# Minibinder substitutions against a Beijerinckiaceae acylphosphatase

The site on this acylphosphatase posed a problem of mixed chemistry. Two tryptophans, Trp6 and Trp65, and a run of small helical alanines offered nonpolar surface, but charged Arg54, Asp55, Glu58, Arg66 and Glu80 lay close by. A binder had to cover the first group without depriving the second of water or polar partners. All structures and outcomes here came from computational prediction, and real binding may differ.

Target sequence: MTGAKWIVRVRIGGRVQGVGFRAWTEKEANARGIEGWVRNRSNGEVEALFAGPRDAVEALCAACWRGPAHAWVESVEIVEADAATLGGRSVGSGFRQIATI

Starting binder: MTLEEALEIIRKHDIRLGKPLVTDEGIVLISEPVSVEGVRYMLFVHKYKDGLVDLNIIMVSRDEIRPARERVSREEAERLLGEELARKIFSQ

The binder lay with its β-sheet against the target. Its Leu21, Val28 and Ile30 met the target's strands, its Met42, Phe44 and Ile58 covered the helix around Ala62 and Glu58, and its His46, Tyr48 and Asp54 surrounded target Arg54. Each mutant was made from, and compared with, the best design so far, called the baseline. Substitutions always refer to the binder.

1. The sequence containing T23N/N56S was predicted to bind more tightly. In the fourth strand, the shorter Ser56 kept asparagine's hydrogen bond to target Glu58. Loop residue Asn23 brushed target Trp6 and Glu80, where threonine had brushed only Glu80, and binder Phe44 gained contact with Trp6. Better coverage of that indole may have helped, though neither substitution was tested alone. This mutant became the baseline.

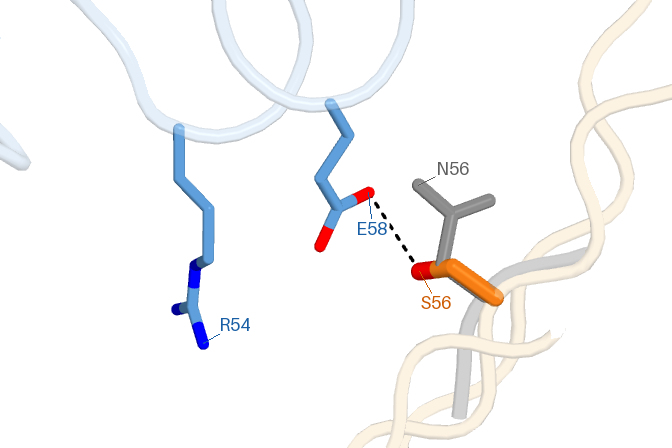
N56S beside target Arg54 and Glu58, with the old side chain gray, the new one orange and target residues blue. Dashes in these pictures mark polar contacts in a single prediction; the text counts only contacts that most of the models share.

2. After M42I/F44Y, the binder was expected to bind far more loosely, and it had no reliable pose. In the third strand, Met42 had packed against target Ala62 and Trp65, and Phe44 against Trp6 and Glu58. Branched isoleucine may have lacked methionine's reach, or the tyrosine hydroxyl may have been buried without a partner.

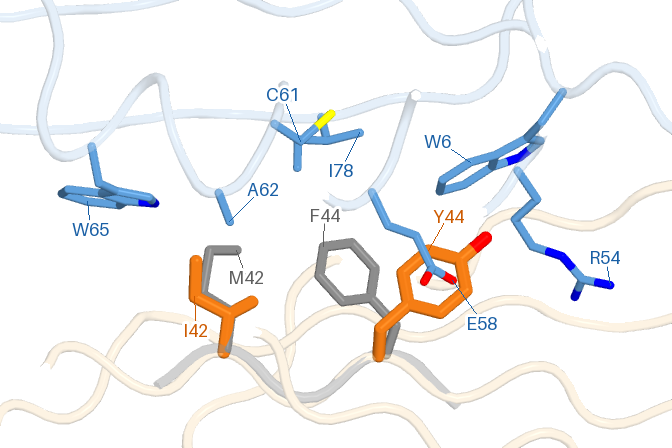
M42I/F44Y laid onto the baseline pose, near target Trp6, Glu58, Ala62 and Trp65.

3. The predicted outcome for I30E/R69Y, relative to the baseline, was a large loss, with no dependable placement. First-strand Ile30 had touched target Trp6 and Ile78, nonpolar neighbours that could hardly repay the cost of desolvating a carboxylate. Tyrosine also removed the positive charge that fifth-strand Arg69 had held against target Asp55.

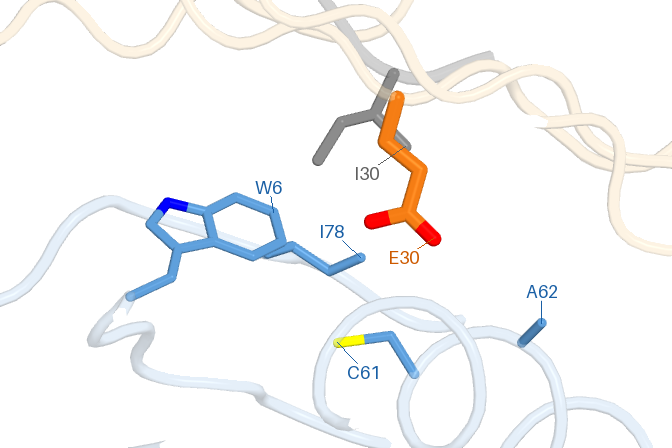
I30E laid onto the baseline pose, near target Trp6 and Ile78.

4. The sequence containing V28A/R40K/D63L bound with about unchanged tightness in the model. First-strand Ala28 only grazed target Trp6, which valine had packed against, and third-strand Lys40 gave up arginine's contact with Trp65. In a loop, Leu63 settled on target Ala62 and Ala63, whereas aspartate had merely skimmed Arg66. Nearby, binder Val22 gained a backbone hydrogen bond to target Glu80, while binder Phe44, Val60 and Ile65 each lost packing. Gains and losses plausibly cancelled, and the baseline was kept.

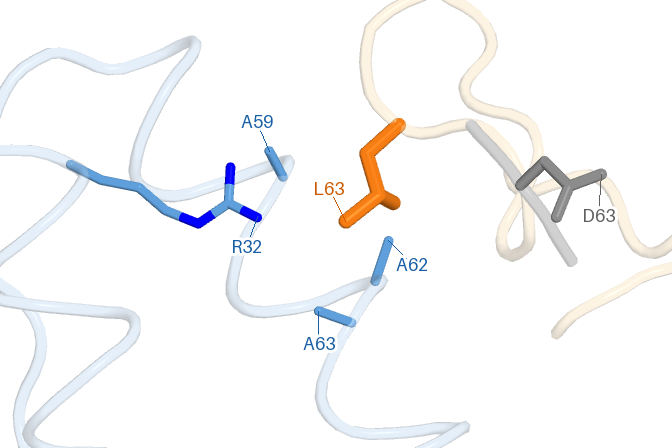
D63L near target Ala59, Ala62 and Ala63, with the old binder laid onto the new pose.

5. After P33Y/Y48F/R62N, predicted binding was much weaker and the pose was uncertain. Loop residue Pro33 had rested on target Trp65, and tyrosine there added bulk and loosened the backbone. Third-strand Phe48 lacked the hydroxyl that had bonded to target Arg54. Loop residue Arg62 had bonded to target Arg66 through backbone, so the cost of asparagine was less obvious.

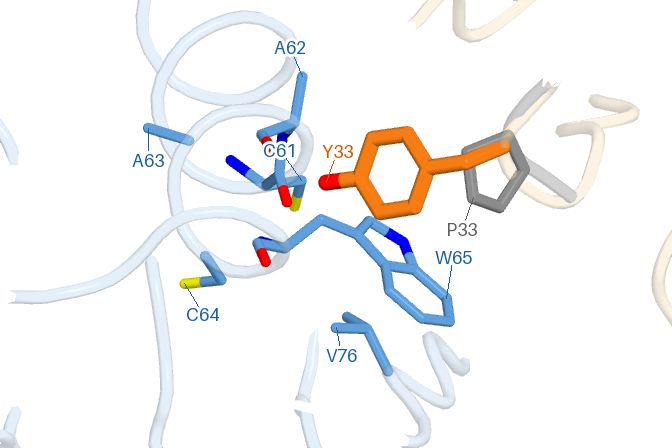
P33Y laid onto the baseline pose, near target Cys61, Ala62 and Trp65.

6. For F44N/I58N/D63Q, the computed outcome was a heavy loss, and the model could not place the binder with confidence. Phe44 and fourth-strand Ile58 had together covered target Trp6, Glu58 and Ala62. Two small amides probably left this central patch underpacked and too polar. Asp63 had made little contact to lose.

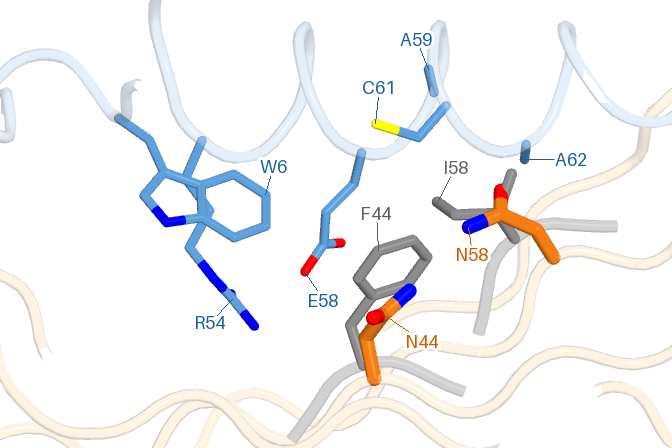
F44N/I58N near target Trp6, Glu58, Ala59 and Ala62.

7. The sequence containing L21H/I30Y/H46S was predicted to bind far more loosely, without a settled pose. Loop residue Leu21 had lain along target Ile78, Val79 and Glu80, and Ile30 against Trp6 and Ile78. Rigid, partly polar rings may have fitted poorly in their place. In the third strand, serine was probably too short to reproduce the packing and hydrogen bond of His46 with target Arg54.

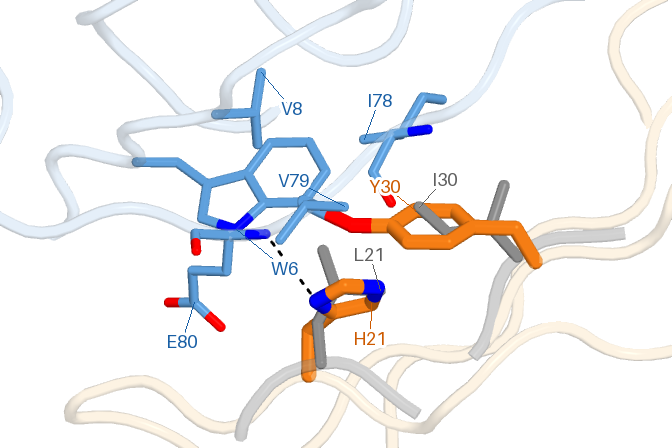
L21H/I30Y near target Trp6, Ile78, Val79 and Glu80.

8. After L21Y/N23T/M42P, the binder likely bound much more weakly, and no credible complex emerged. Proline removed both the side chain that had covered target Ala62 and Trp65 and a backbone NH used in strand pairing, so it may have distorted the sheet. Tyr21 added bulk beside target Val79, while Thr23 merely restored a starting residue that made little contact.

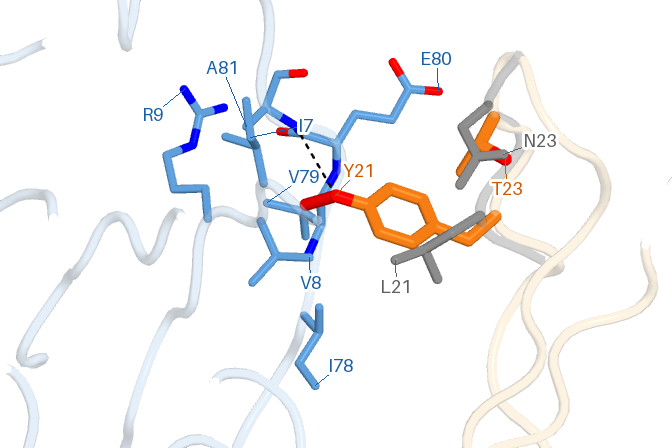
L21Y/N23T near target Ile78, Val79, Glu80 and Ala81.

9. The predicted outcome for L21M/V28I/H46Y against the baseline was a gain. His46 had engaged only target Arg54, whereas Tyr46 packed on both Arg54 and Glu58 and hydrogen-bonded to Glu58. Tyrosine suited this pair chemically, offering a ring for their aliphatic stems and a hydroxyl for the carboxylate. Binder Asp54 also gained packing on Arg54. Ile28 stayed on target Trp6, although binder Ile30 lost that contact, and Met21 kept target Val79 and Glu80 but left Ile78. Tyr46 was a plausible contributor, but its effect was not isolated. All three substitutions entered the baseline.

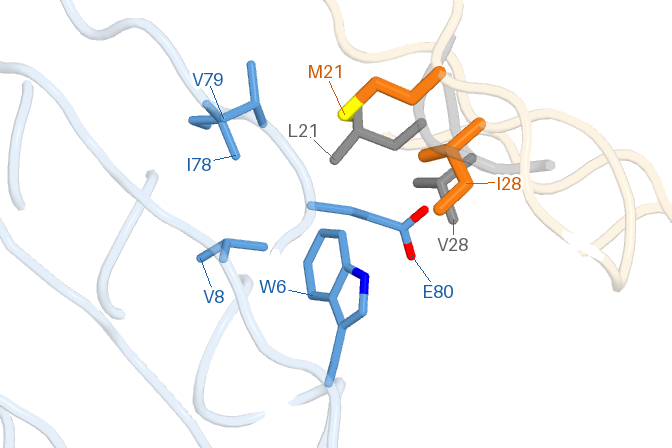
L21M/V28I near target Trp6, Ile78, Val79 and Glu80.

10. The sequence containing M21I/I65V was modelled as binding more loosely. Ile21 touched target Ile78 and Glu80 but lost methionine's contact with Val79. In the fifth strand, the smaller Val65 met target Ala59 instead of Ala63, and binder Val60 came off target Arg66. Both positions stayed hydrophobic, suggesting that length and shape also mattered.

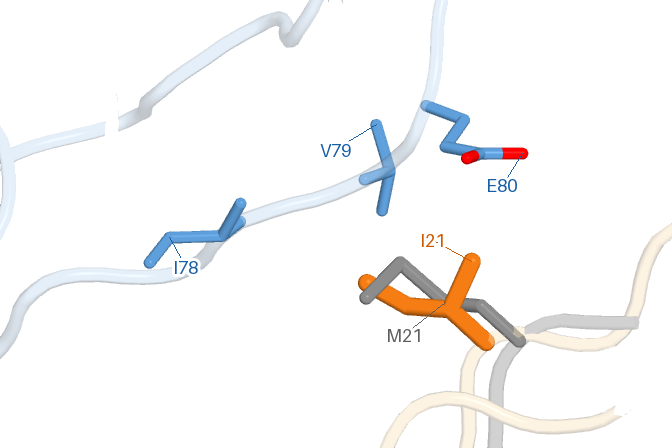
M21I beside target Ile78, Val79 and Glu80.

11. After M42F/F44Y, expected binding fell sharply and the binder had no trustworthy pose. A rigid phenyl ring may not have fitted where Met42 lay against target Ala62 and Trp65. F44Y had now appeared in two large losses, casting suspicion on a hydroxyl near target Trp6, but position 42 had changed both times too.

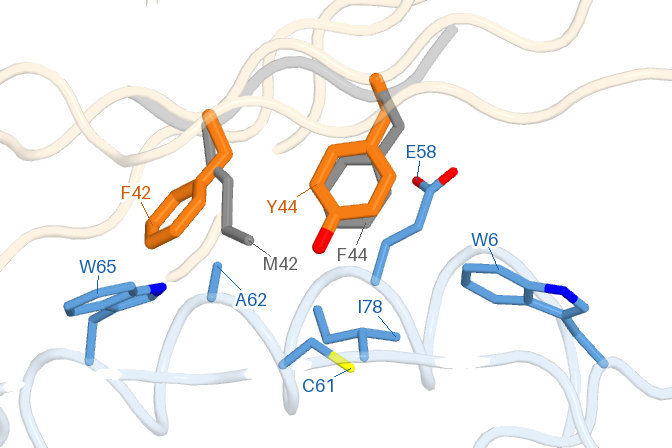
M42F/F44Y laid onto the baseline pose, near target Trp6, Glu58, Ala62 and Trp65.

12. The computed result for M21R/I58E was a large loss, with placement left in doubt. Both substitutions put charge at packing positions. Binder Glu58 replaced an isoleucine that had touched target Ala62 and the target's own Glu58, inviting repulsion. Arg21 might have paired with target Glu80, but nothing suggested that this made up for the methionine.

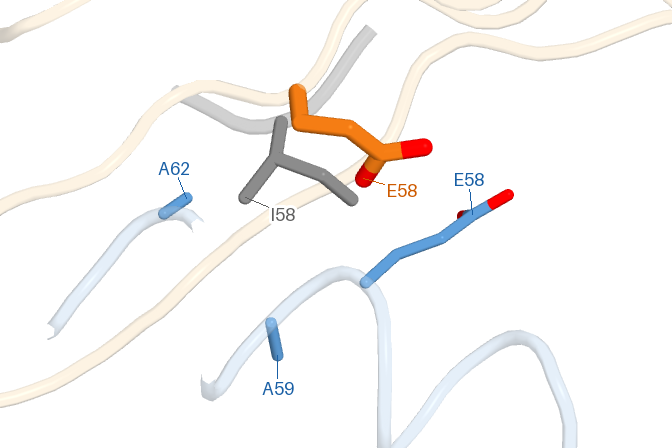
I58E laid onto the baseline pose, near target Glu58, Ala59 and Ala62.

13. The sequence containing F44Y/Y46A/D54E was predicted to bind much more loosely and found no convincing pose. Alanine removed the ring and hydroxyl that had engaged target Arg54 and Glu58. Fourth-strand Glu54 kept its charge but was longer than the aspartate that had formed a salt bridge with Arg54. F44Y again accompanied a large loss, this time with Met42 intact.

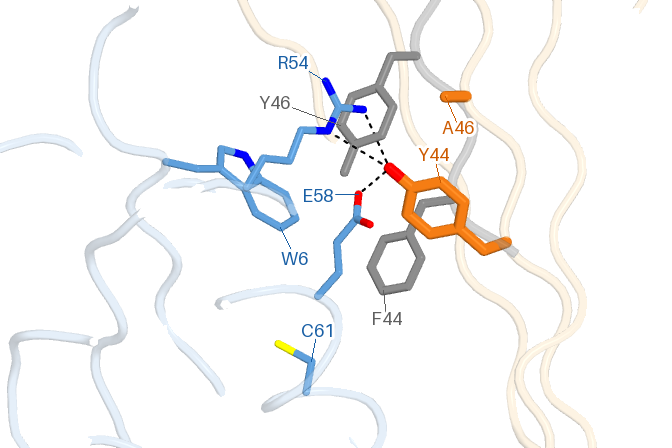
F44Y/Y46A near target Trp6, Arg54, Glu58 and Cys61.

14. After Y46N/R62M, the binder was expected to bind far more weakly. Asn46 only grazed target Arg54 and lost tyrosine's packing and hydrogen bond with Glu58. Binder Arg69 also lost its bond to the backbone of target Asp55 and sat near the like-charged Arg54. Position 62 touched target Arg66 only lightly before and after, making the missing tyrosine the likelier cause.

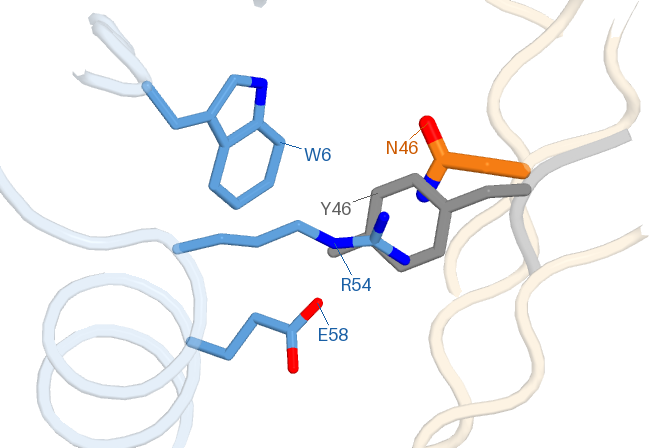
Y46N near target Trp6, Arg54 and Glu58.

15. The predicted outcome for M21K/P33L/S56R was a large loss, and the binder adopted a different pose. Lys21 left target Val79 and Glu80 and bonded to the backbone of Arg66, Pro68 and Ala71. Leu33 skimmed target Ala62 in place of proline's packing on Trp65. Arg56 made no steady contact, although serine had bonded to target Glu58. Opposite charge alone evidently did not secure a salt bridge, perhaps because arginine was too long.

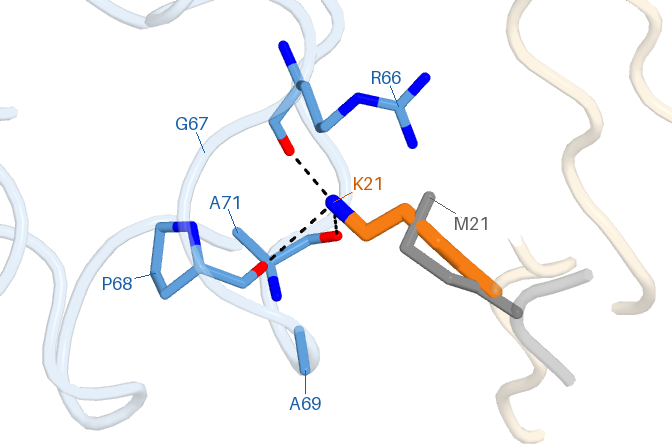
M21K near target Arg66, Pro68, Ala69 and Ala71, with the old binder laid onto the new pose.

16. The sequence containing D54M/R62A bound far more loosely in the model. Met54 made no lasting contact, so the aspartate's salt bridge to target Arg54 disappeared. Binder Tyr48 lost its hydrogen bond to that arginine, and binder Arg69 its bond to target Asp55. A new salt bridge from binder Glu25 to Arg54 did not compensate. Ala62 of the binder still just brushed target Arg66, so the disrupted polar network seemed the better explanation.

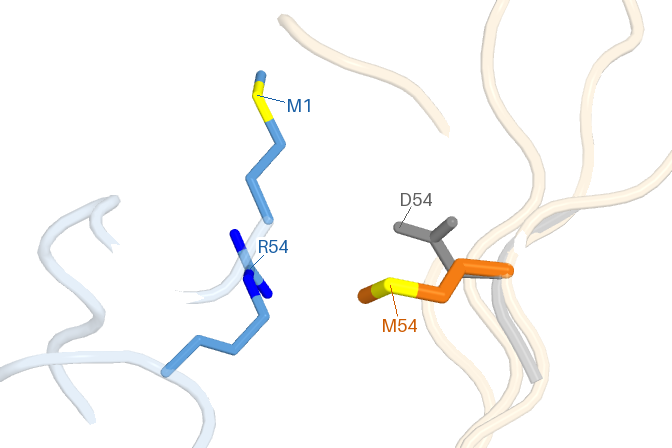
D54M near target Met1 and Arg54.

The best design was mutant 9, which carried L21M/T23N/V28I/H46Y/N56S. It had a confidently modelled interface and was predicted to bind far better than the starting binder.

Final binder: MTLEEALEIIRKHDIRLGKPMVNDEGIILISEPVSVEGVRYMLFVYKYKDGLVDLSIIMVSRDEIRPARERVSREEAERLLGEELARKIFSQ

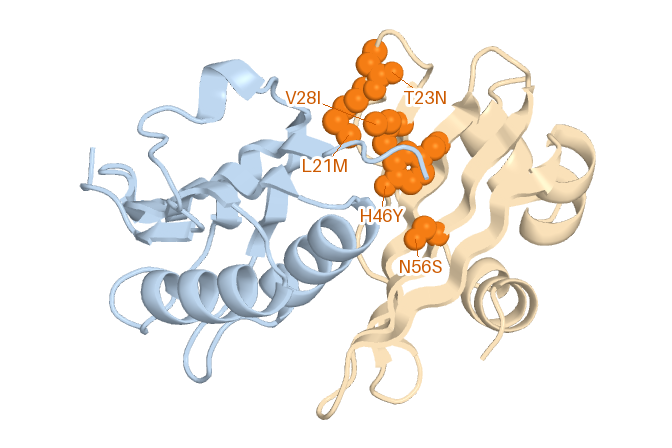
The final complex, with the target pale blue, the binder pale orange and side chains that differ from the start as orange spheres.

The predictions favored a closely fitted nonpolar centre, with binder Met42, Phe44 and Ile58 covering target Trp65, Trp6 and Ala62. Around it they favored aliphatic side chains at binder positions 28 and 30 against target Trp6 and Ile78, a flexible methionine at 21 along Val79 and Glu80, proline at 33 on Trp65, and isoleucine at 65 on Ala63.

At target Arg54 and Glu58, they favored polar partners of matching length: binder Tyr46 spanning both, Tyr48 and Asp54 holding the arginine, and the small Ser56 bonding to the glutamate. Binder Arg69 added a salt bridge to that glutamate in the final model.

They disfavored charge at binder positions 21, 30 and 58, rings at 21, 30 and 33, replacement of Met42 or Phe44 (even by tyrosine at 44), small residues at 46, and loss of the carboxylate at 54. Every mutant combined several substitutions, so these preferences for individual positions remained inferences.